# Design review of a nanobody against Acinetobacter FtsK

The target was the DNA translocase FtsK from Acinetobacter.

Target sequence: MDILEEDYQKAVAVVRKCLSGSVSNLQRKLYWGYGRAASAIDRMQDEFIVSPMAASGRRDVYPEETHELWKKLQAAKAQAVPEGFVLIKDDTKTVVAIERMVEQQVEASGMDSRRLERLDGWKIIEAAVKAQEPAND

Starting nanobody, numbered sequentially along the chain: QVQLQESGGGLVQAGGSLRLSCAASGTSISIITPGWYRQAPGKEREFVATISRRGRTFYADSVKGRFTISRDNAKNTVYLQMNSLKPEDTAVYYCAVVDYRNFDKLYWGQGTQVTVSS

Folding the sequences together gives this model.
């Protein structure tokens, strides 16, 4: 269930304004059905706008800096590969060097908790390696 | 109506591995967001891992790189592979799913004990 970009941006604005990752709040504020509201929140979790659901049932709304860093990492992944391909050397030294570079950049910038930046580095490495493997049926 | 049955807990030495399973009924895990949570003695229940509808995985910092969440839609089952276990991983582990009829509520399993000895 894909959400239209226009609708998604409306939902993000509501989440940021209300500081609430609640599907119910989104439904009320936008007069949306469950499916559209849930799809918006699901995408926001994938894009580091809202956290996974805590045991309490709440979702944190991440600072905008967290989402901006995620966007920078997605753009860097796109720039680092030829059109239609992902290129990295499949050796341990290269993977470790990339991870260290990401961690150093995060620390030098004074950005958010190490948790989020380390996760992004691992995701870049995993995506690049998996994209080079043949599809497995 | 939604039922969750955890299994795979037990006693293991530090450095060991366990695989937890959560069989769901009354809902489809391909449509909902399942996750794993844990509660150590004297602490509040905390998030461990979840897998989104799009298949993206999320982990608490304390388990990242050691734990892997996965799902098998044909068996309607979600898994937590726990490697390199530490004594601080000792807890009751709960499977949970988001209740899409009450959008901000989790349905909980009964929990399974994981004990990691030093």
């Amino acid at each position: 269930m894909d959400i239209l970009e226009e609708d998604y941006q409306k939902a993000v604005a509501v989440v940021r304004k209300c500081l609430s990752g609640s599907v119910s709040n989104l439904q009320r504020k936008l007069y949306w059905g469950y499916g559209r509201a849930a799809s918006a929140i699901d995408r926001m979790q994938d894009e580091f706008i809202v956290s996974p659901m805590a045991a309490s049932g709440r979702r944190d709304v991440y600072p905008e800096e967290t989402h901006e860093l995620w966007k920078k990492l997605q753009a860097a992944k796109a720039q680092a590969v030829p059109e239609g391909f992902v290129l990295i050397k499949d050796d341990t030294k290269t993977v470790v060097a990339i991870e260290r570079m990401v961690e150093q950049q995060v620390e030098a910038s004074g950005m958010d908790s190490r948790r989020l930046e380390r996760l992004d580095g691992w995701k870049i490495i995993e995506a690049a390696v998996k994209a080079q493997e043949p599809a497995n049926d | 109506q939604v039922q969750l049955q955890e299994s795979g807990g037990g006693l293991v030495q530090a450095g060991g591995s366990l695989r937890l399973s959560c069989a769901a009924s009354g809902t489809s895990i391909s449509i909902i967001t399942p996750g794993w949570y844990r509660q150590a003695p004297g602490k509040e229940r905390e998030f461990v891992a979840t897998i989104s509808r799009r298949g993206r995985t999320f982990y608490a910092d304390s388990v990242k790189g050691r734990f892997t969440i996965s799902r098998d839609n044909a068996k309607n089952t979600v898994y937590l592979q726990m490697n390199s276990l530490k004594p601080e991983d000792t807890a009751v582990y709960y499977c949970a799913v988001v209740d899409y009829r009450n959008f901000d509520k989790l349905y909980w399993g009964q929990g399974t004990q994981v004990t990691v000895s030093s």

All structures and binding effects described here were predicted by computation, and none was measured in a laboratory.

## Tyr100 to Arg

Mutating Tyr100 to Arg in the binder's CDR3 left predicted affinity about the same. The tyrosine had rested against target Tyr34, whereas arginine found no steady partner. Binder Arg54 also lost its packing on target Arg43, and binder Phe103 on target Gln27, so these contacts seemed dispensable. The starting design was retained.

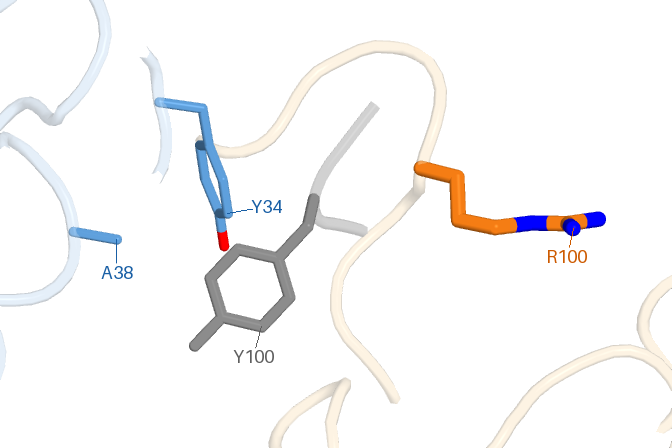
Tyr100 to Arg, with the old side chain in gray, the new one in orange, and target Tyr34 and Ala38 in blue. Here and below, any dashes link polar atoms that lie close in one sampled model; the text follows the consensus of the predictions, so the two can differ.

## Arg53 to Phe

With Arg53 to Phe in CDR2, the nanobody was predicted to bind far worse. Arginine had lain against target Asp42, and the mutant could not be placed reliably. An uncharged aromatic ring probably suited that acidic neighbor poorly, and the mutation was dropped.

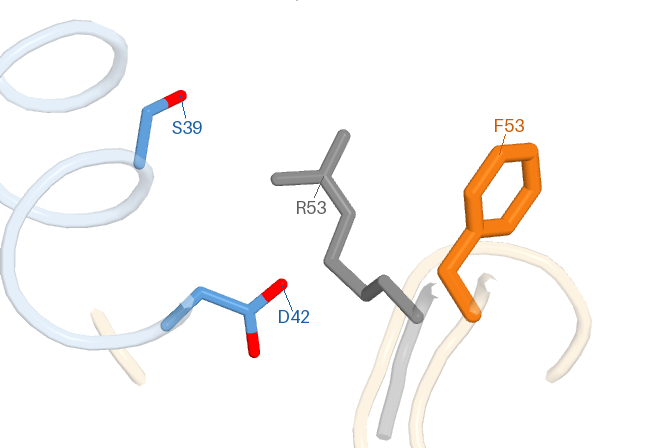
Arg53 to Phe, laid onto the earlier pose beside target Ser39 and Asp42.

## Leu106 to Val

Predicted affinity was much lower after Leu106 to Val in CDR3. Leucine had made hydrophobic contact with target Met53 and Ala55, which the shorter, beta-branched valine may have been unable to match. No dependable complex emerged to confirm this, and leucine stayed.

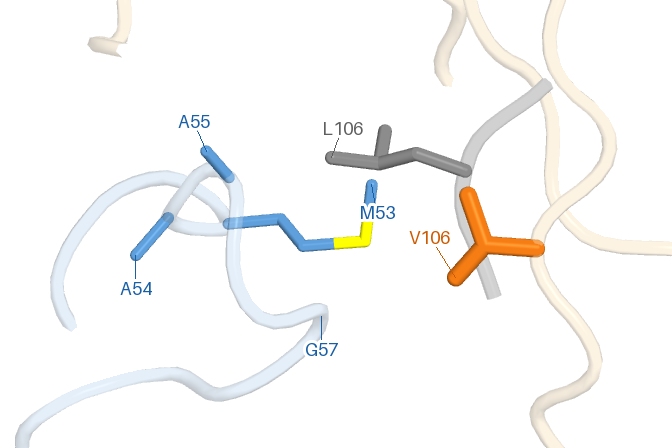
Leu106 to Val near target Met53, Ala54 and Ala55.

## Ser52 to Gln, Arg53 to Phe, Phe58 to Ser and Leu106 to Met

This design combined Ser52 to Gln, Arg53 to Phe and Phe58 to Ser in CDR2 with Leu106 to Met in CDR3, and was far less likely to bind, by the model. The original residues had touched target Asp42, Gln45, Asp46, Pro52, Met53 and Ala55, while the new arrangement was uncertain. Arg53 to Phe had been damaging alone, so the others could not be judged. All were discarded.

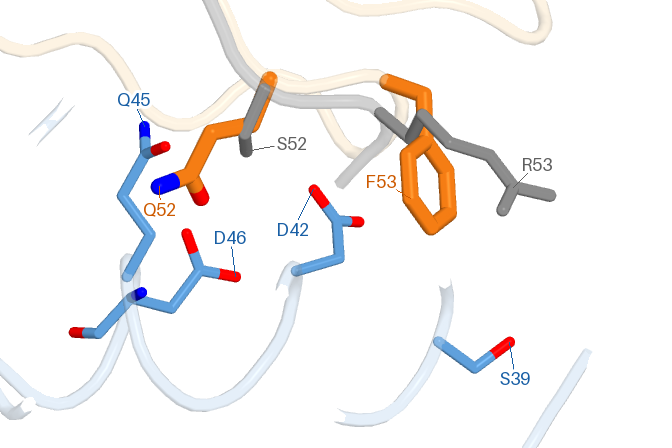
Arg53 to Phe and Ser52 to Gln, overlaid on the earlier pose near target Asp42 and Asp46.

## Thr50 to Ser

Thr50 to Ser in CDR2 lowered predicted affinity. Threonine had packed against target Pro52, but serine only grazed it and target Gln45, suggesting that the missing methyl group mattered. Binder Phe103 also lost its packing on target Gln27 and Tyr34. Threonine was kept.

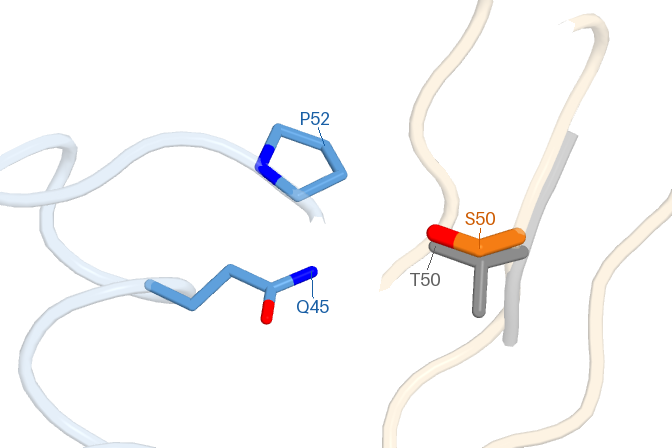
Thr50 to Ser beside target Gln45 and Pro52.

## Thr57 to Gln, Phe58 to Val, Tyr100 to Gly and Phe103 to Ile

Thr57 to Gln and Phe58 to Val in CDR2, together with Tyr100 to Gly and Phe103 to Ile in CDR3, gave much lower predicted affinity. Binder Thr57 had no steady contact, but the aromatic rings had covered target Val23, Gln27, Tyr34, Gln45 and Pro52. Removing them together may have cost too much packing, although no reliable structure showed this. The design was set aside.

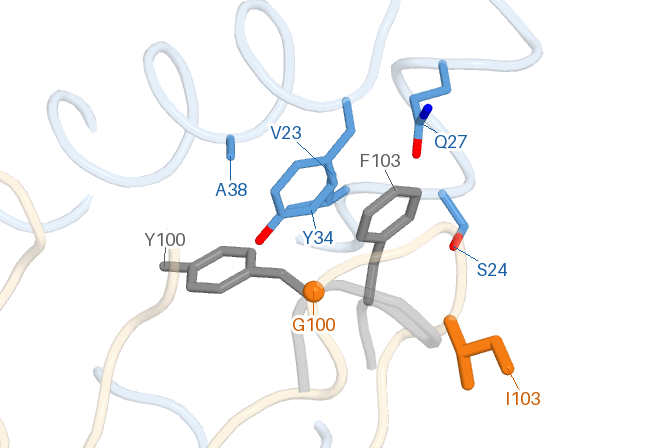
Phe103 to Ile and Tyr100 to Gly near target Val23, Gln27 and Tyr34.

## Ser52 to Tyr

The model rated the nanobody far less likely to bind with Ser52 to Tyr in CDR2. Serine had hydrogen-bonded to target Asp46, and the mutant had no convincing placement. Tyrosine also has a hydroxyl, but its rigid, bulky ring may not have fitted. Serine remained.

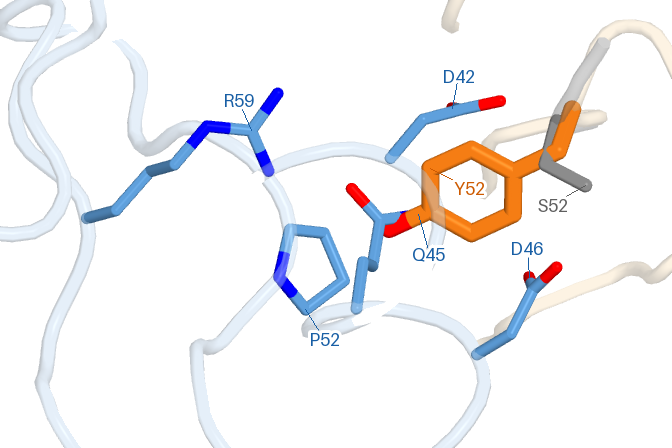
Ser52 to Tyr, laid onto the earlier pose near target Asp42, Gln45 and Asp46.

## Ser52 to Lys, Phe58 to Trp, Tyr100 to His and Phe103 to Leu

A design carrying Ser52 to Lys and Phe58 to Trp in CDR2, plus Tyr100 to His and Phe103 to Leu in CDR3, was predicted to bind about as well as the starting design. Binder Lys52 replaced serine's hydrogen bond with salt bridges to target Asp42 and Asp46, so a long, flexible side chain could apparently fit here. Target Asp46 also gained packing from binder Trp58 and a salt bridge from binder Arg56.

On the other hand, binder His100 lost target Tyr34, binder Leu103 lost target Gln27, and binder Arg54 lost target Arg43. Gains and losses may have cancelled, and nothing was carried forward.

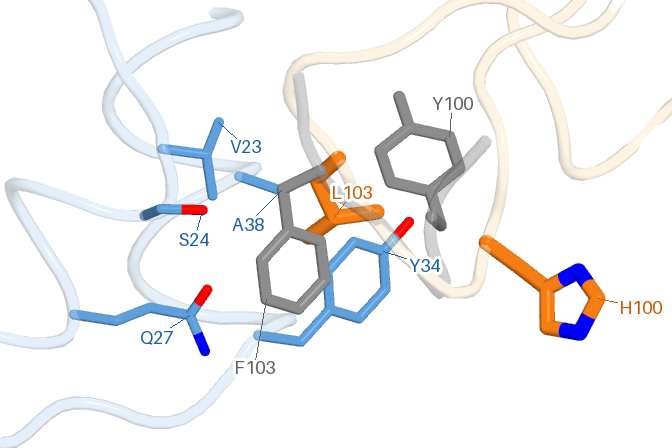
Phe103 to Leu and Tyr100 to His near target Val23, Gln27 and Tyr34.

## Arg53 to Gln, Thr57 to Trp, Asp104 to Asn and Leu106 to Val

Combining Arg53 to Gln and Thr57 to Trp in CDR2 with Asp104 to Asn and Leu106 to Val in CDR3 made predicted binding far worse. Binder Asp104 had hydrogen-bonded to target Ser22 and Ser24, and neutral asparagine might do so more weakly. However, the complex was too uncertain to inspect, and Leu106 to Val alone could have explained the loss. None was kept.

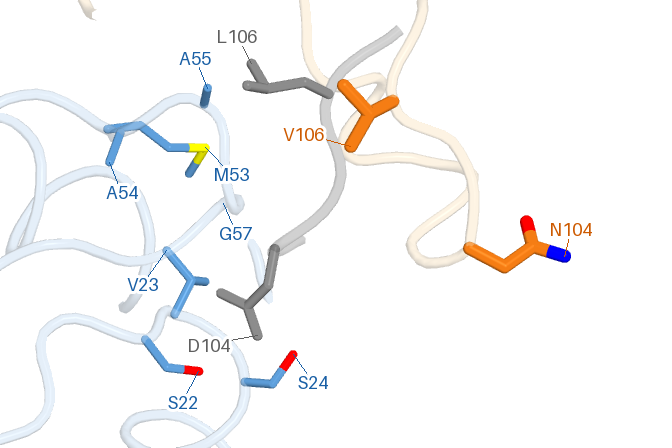
Asp104 to Asn and Leu106 to Val, overlaid on the earlier pose near target Ser22, Ser24, Met53 and Ala55.

## Thr57 to Asp

Thr57 to Asp in CDR2 gave higher predicted affinity. Neither residue touched the target steadily, so direct contacts did not explain the gain. This became the best design so far.

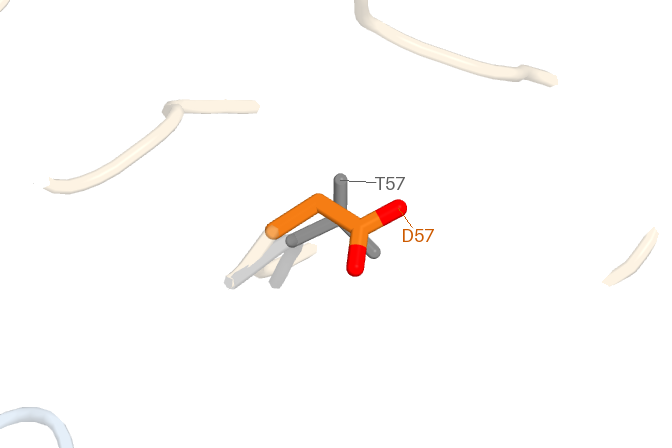
Thr57 to Asp, with no target residue close enough to draw.

## Arg53 to Lys

Added to the Asp57 design, Arg53 to Lys in CDR2 left predicted affinity essentially unchanged. In that background, arginine had hydrogen-bonded to target Ser39 and formed a salt bridge with target Asp42, which lysine only brushed. A flexible, positive side chain may have mattered more than those exact bonds. Arginine was retained.

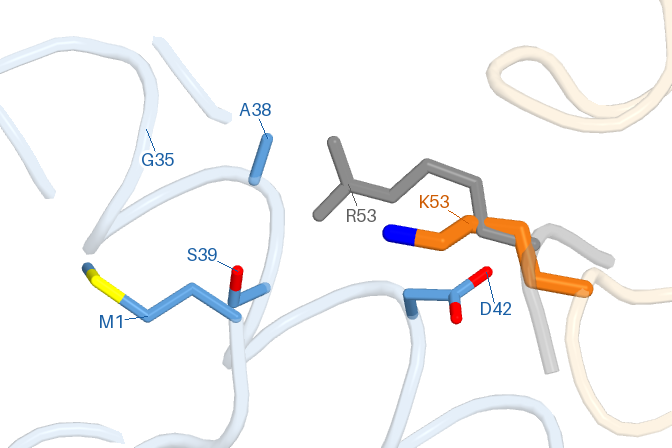
Arg53 to Lys near target Ala38, Ser39 and Asp42.

## Arg56 to Ile

With Arg56 to Ile in CDR2, the nanobody was predicted to bind better than the best design so far. Isoleucine still lay against target Asp46 but gave up arginine's hydrogen bond to its backbone, and binder Arg53 lost its salt bridge to target Asp42. These losses left the improvement unexplained. Ile56 was carried forward alongside Asp57.

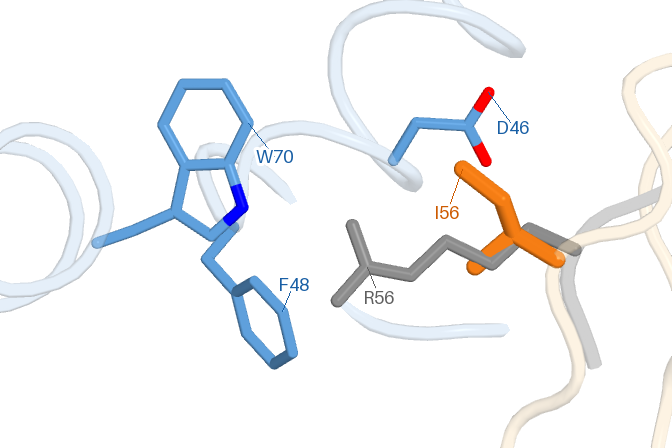
Arg56 to Ile near target Asp46, Phe48 and Trp70.

## Thr33 to Ser, Arg53 to Lys, Val98 to Ser and Phe103 to Pro

Thr33 to Ser in CDR1, Arg53 to Lys in CDR2, and Val98 to Ser and Phe103 to Pro in CDR3 together raised predicted affinity. Binder Thr33 and Arg53 had only skimmed target Asp42, whereas Ser33 and the backbone of Lys53 both hydrogen-bonded to it.

Binder Pro103 preserved phenylalanine's packing on target Val23 and Tyr34, binder Tyr100 regained target Tyr34, and binder Ser98 made only glancing contact, as valine had. The new hydrogen bonds plausibly helped, but no single mutation could be credited. All four joined the best design so far.

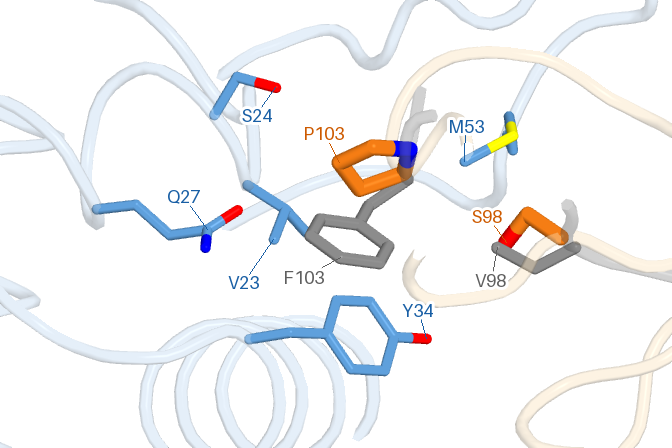
Phe103 to Pro and Val98 to Ser near target Val23, Tyr34 and Met53.

## Ile32 to Pro

Ile32 to Pro in CDR1 left the nanobody about as likely to bind, by the model. Isoleucine had no steady partner and proline scarcely reached target Tyr34, consistent with a position at the edge of the interface. The mutation was not adopted.

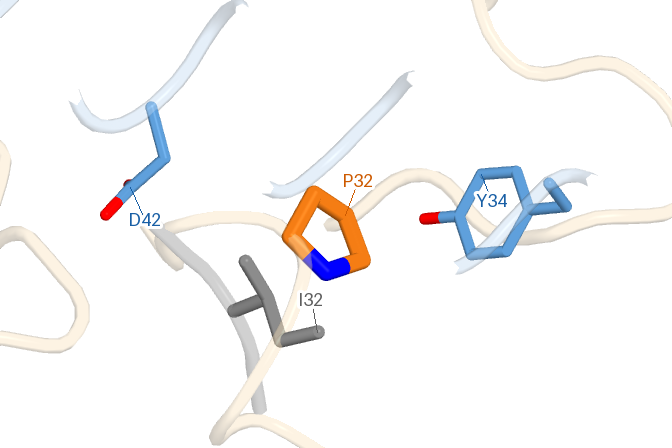
Ile32 to Pro near target Tyr34 and Asp42.

## Ser33 to Glu

After Ser33 to Glu in CDR1, predicted affinity was far lower. Serine had hydrogen-bonded to target Asp42, and the mutant yielded no trustworthy complex. Glutamate probably brought both extra bulk and a repelling negative charge to that aspartate. Serine stayed.

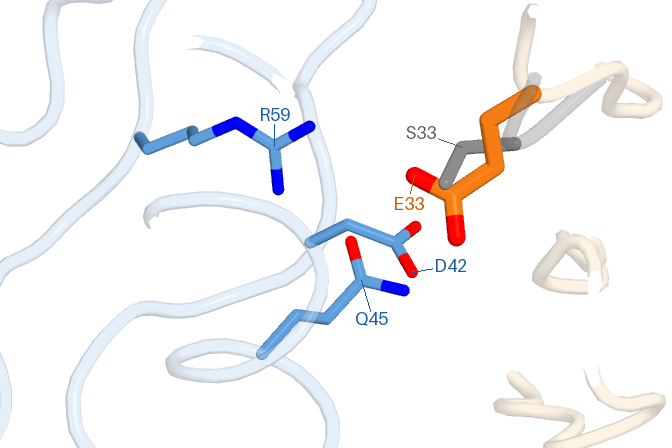
Ser33 to Glu, laid onto the earlier pose near target Asp42, Gln45 and Arg59.

## Phe58 to Asn

Mutating Phe58 to Asn in CDR2 made little difference to predicted binding. The ring had spanned target Gln45, Asp46, Phe48 and Pro52, of which asparagine kept only Pro52. Binder Tyr37 gained packing against target Met53, perhaps compensating. Phenylalanine was retained.

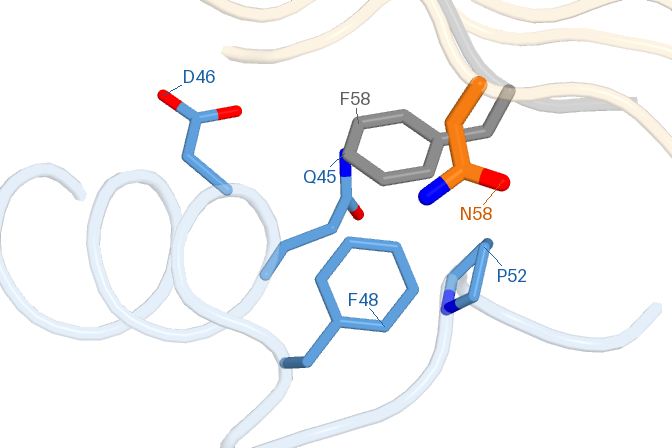
Phe58 to Asn beside target Gln45, Asp46, Phe48 and Pro52.

## The final design

The best design overall carried Thr33 to Ser, Arg53 to Lys, Arg56 to Ile, Thr57 to Asp, Val98 to Ser and Phe103 to Pro. It was predicted to bind far better than the starting nanobody, with a confidently modelled interface.

Final sequence: QVQLQESGGGLVQAGGSLRLSCAASGTSISIISPGWYRQAPGKEREFVATISKRGIDFYADSVKGRFTISRDNAKNTVYLQMNSLKPEDTAVYYCAVSDYRNPDKLYWGQGTQVTVSS

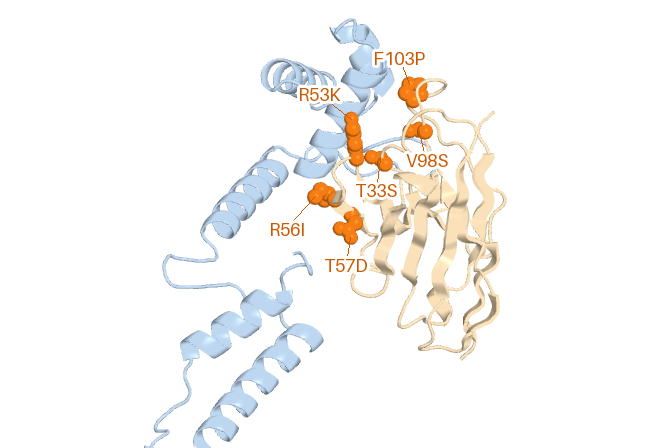
The final complex, with the target in pale blue, the binder in pale orange and the mutated side chains as orange spheres.

## What this target wants from a binder

Around target Asp42 and Asp46, the predictions favored hydrogen-bond donors and flexible, positive side chains. The binder supplied small hydroxyl residues at Ser33 and Ser52, lysine or arginine at position 53, and Arg54, which ended in a salt bridge with target Asp46. Binder Ile56 and Asp57 each helped, for reasons the contacts did not reveal.

Along target Pro52 to Ala55, the predictions favored close nonpolar packing from binder Thr50 and Leu106. Framework residues Tyr37, Arg45, Phe47 and Trp108 also lined this stretch, although none was mutated. Binder Asp104 hydrogen-bonded to target Ser22 and Ser24 but was never changed alone, and a nonpolar residue at binder position 103 covered target Val23 and Tyr34 without needing to be aromatic. Binder positions 32, 58 and 100 each tolerated the single mutation tried.

The predictions argued against glutamate at binder position 33, aromatic rings at 52 or 53, and trimming Thr50 or Leu106.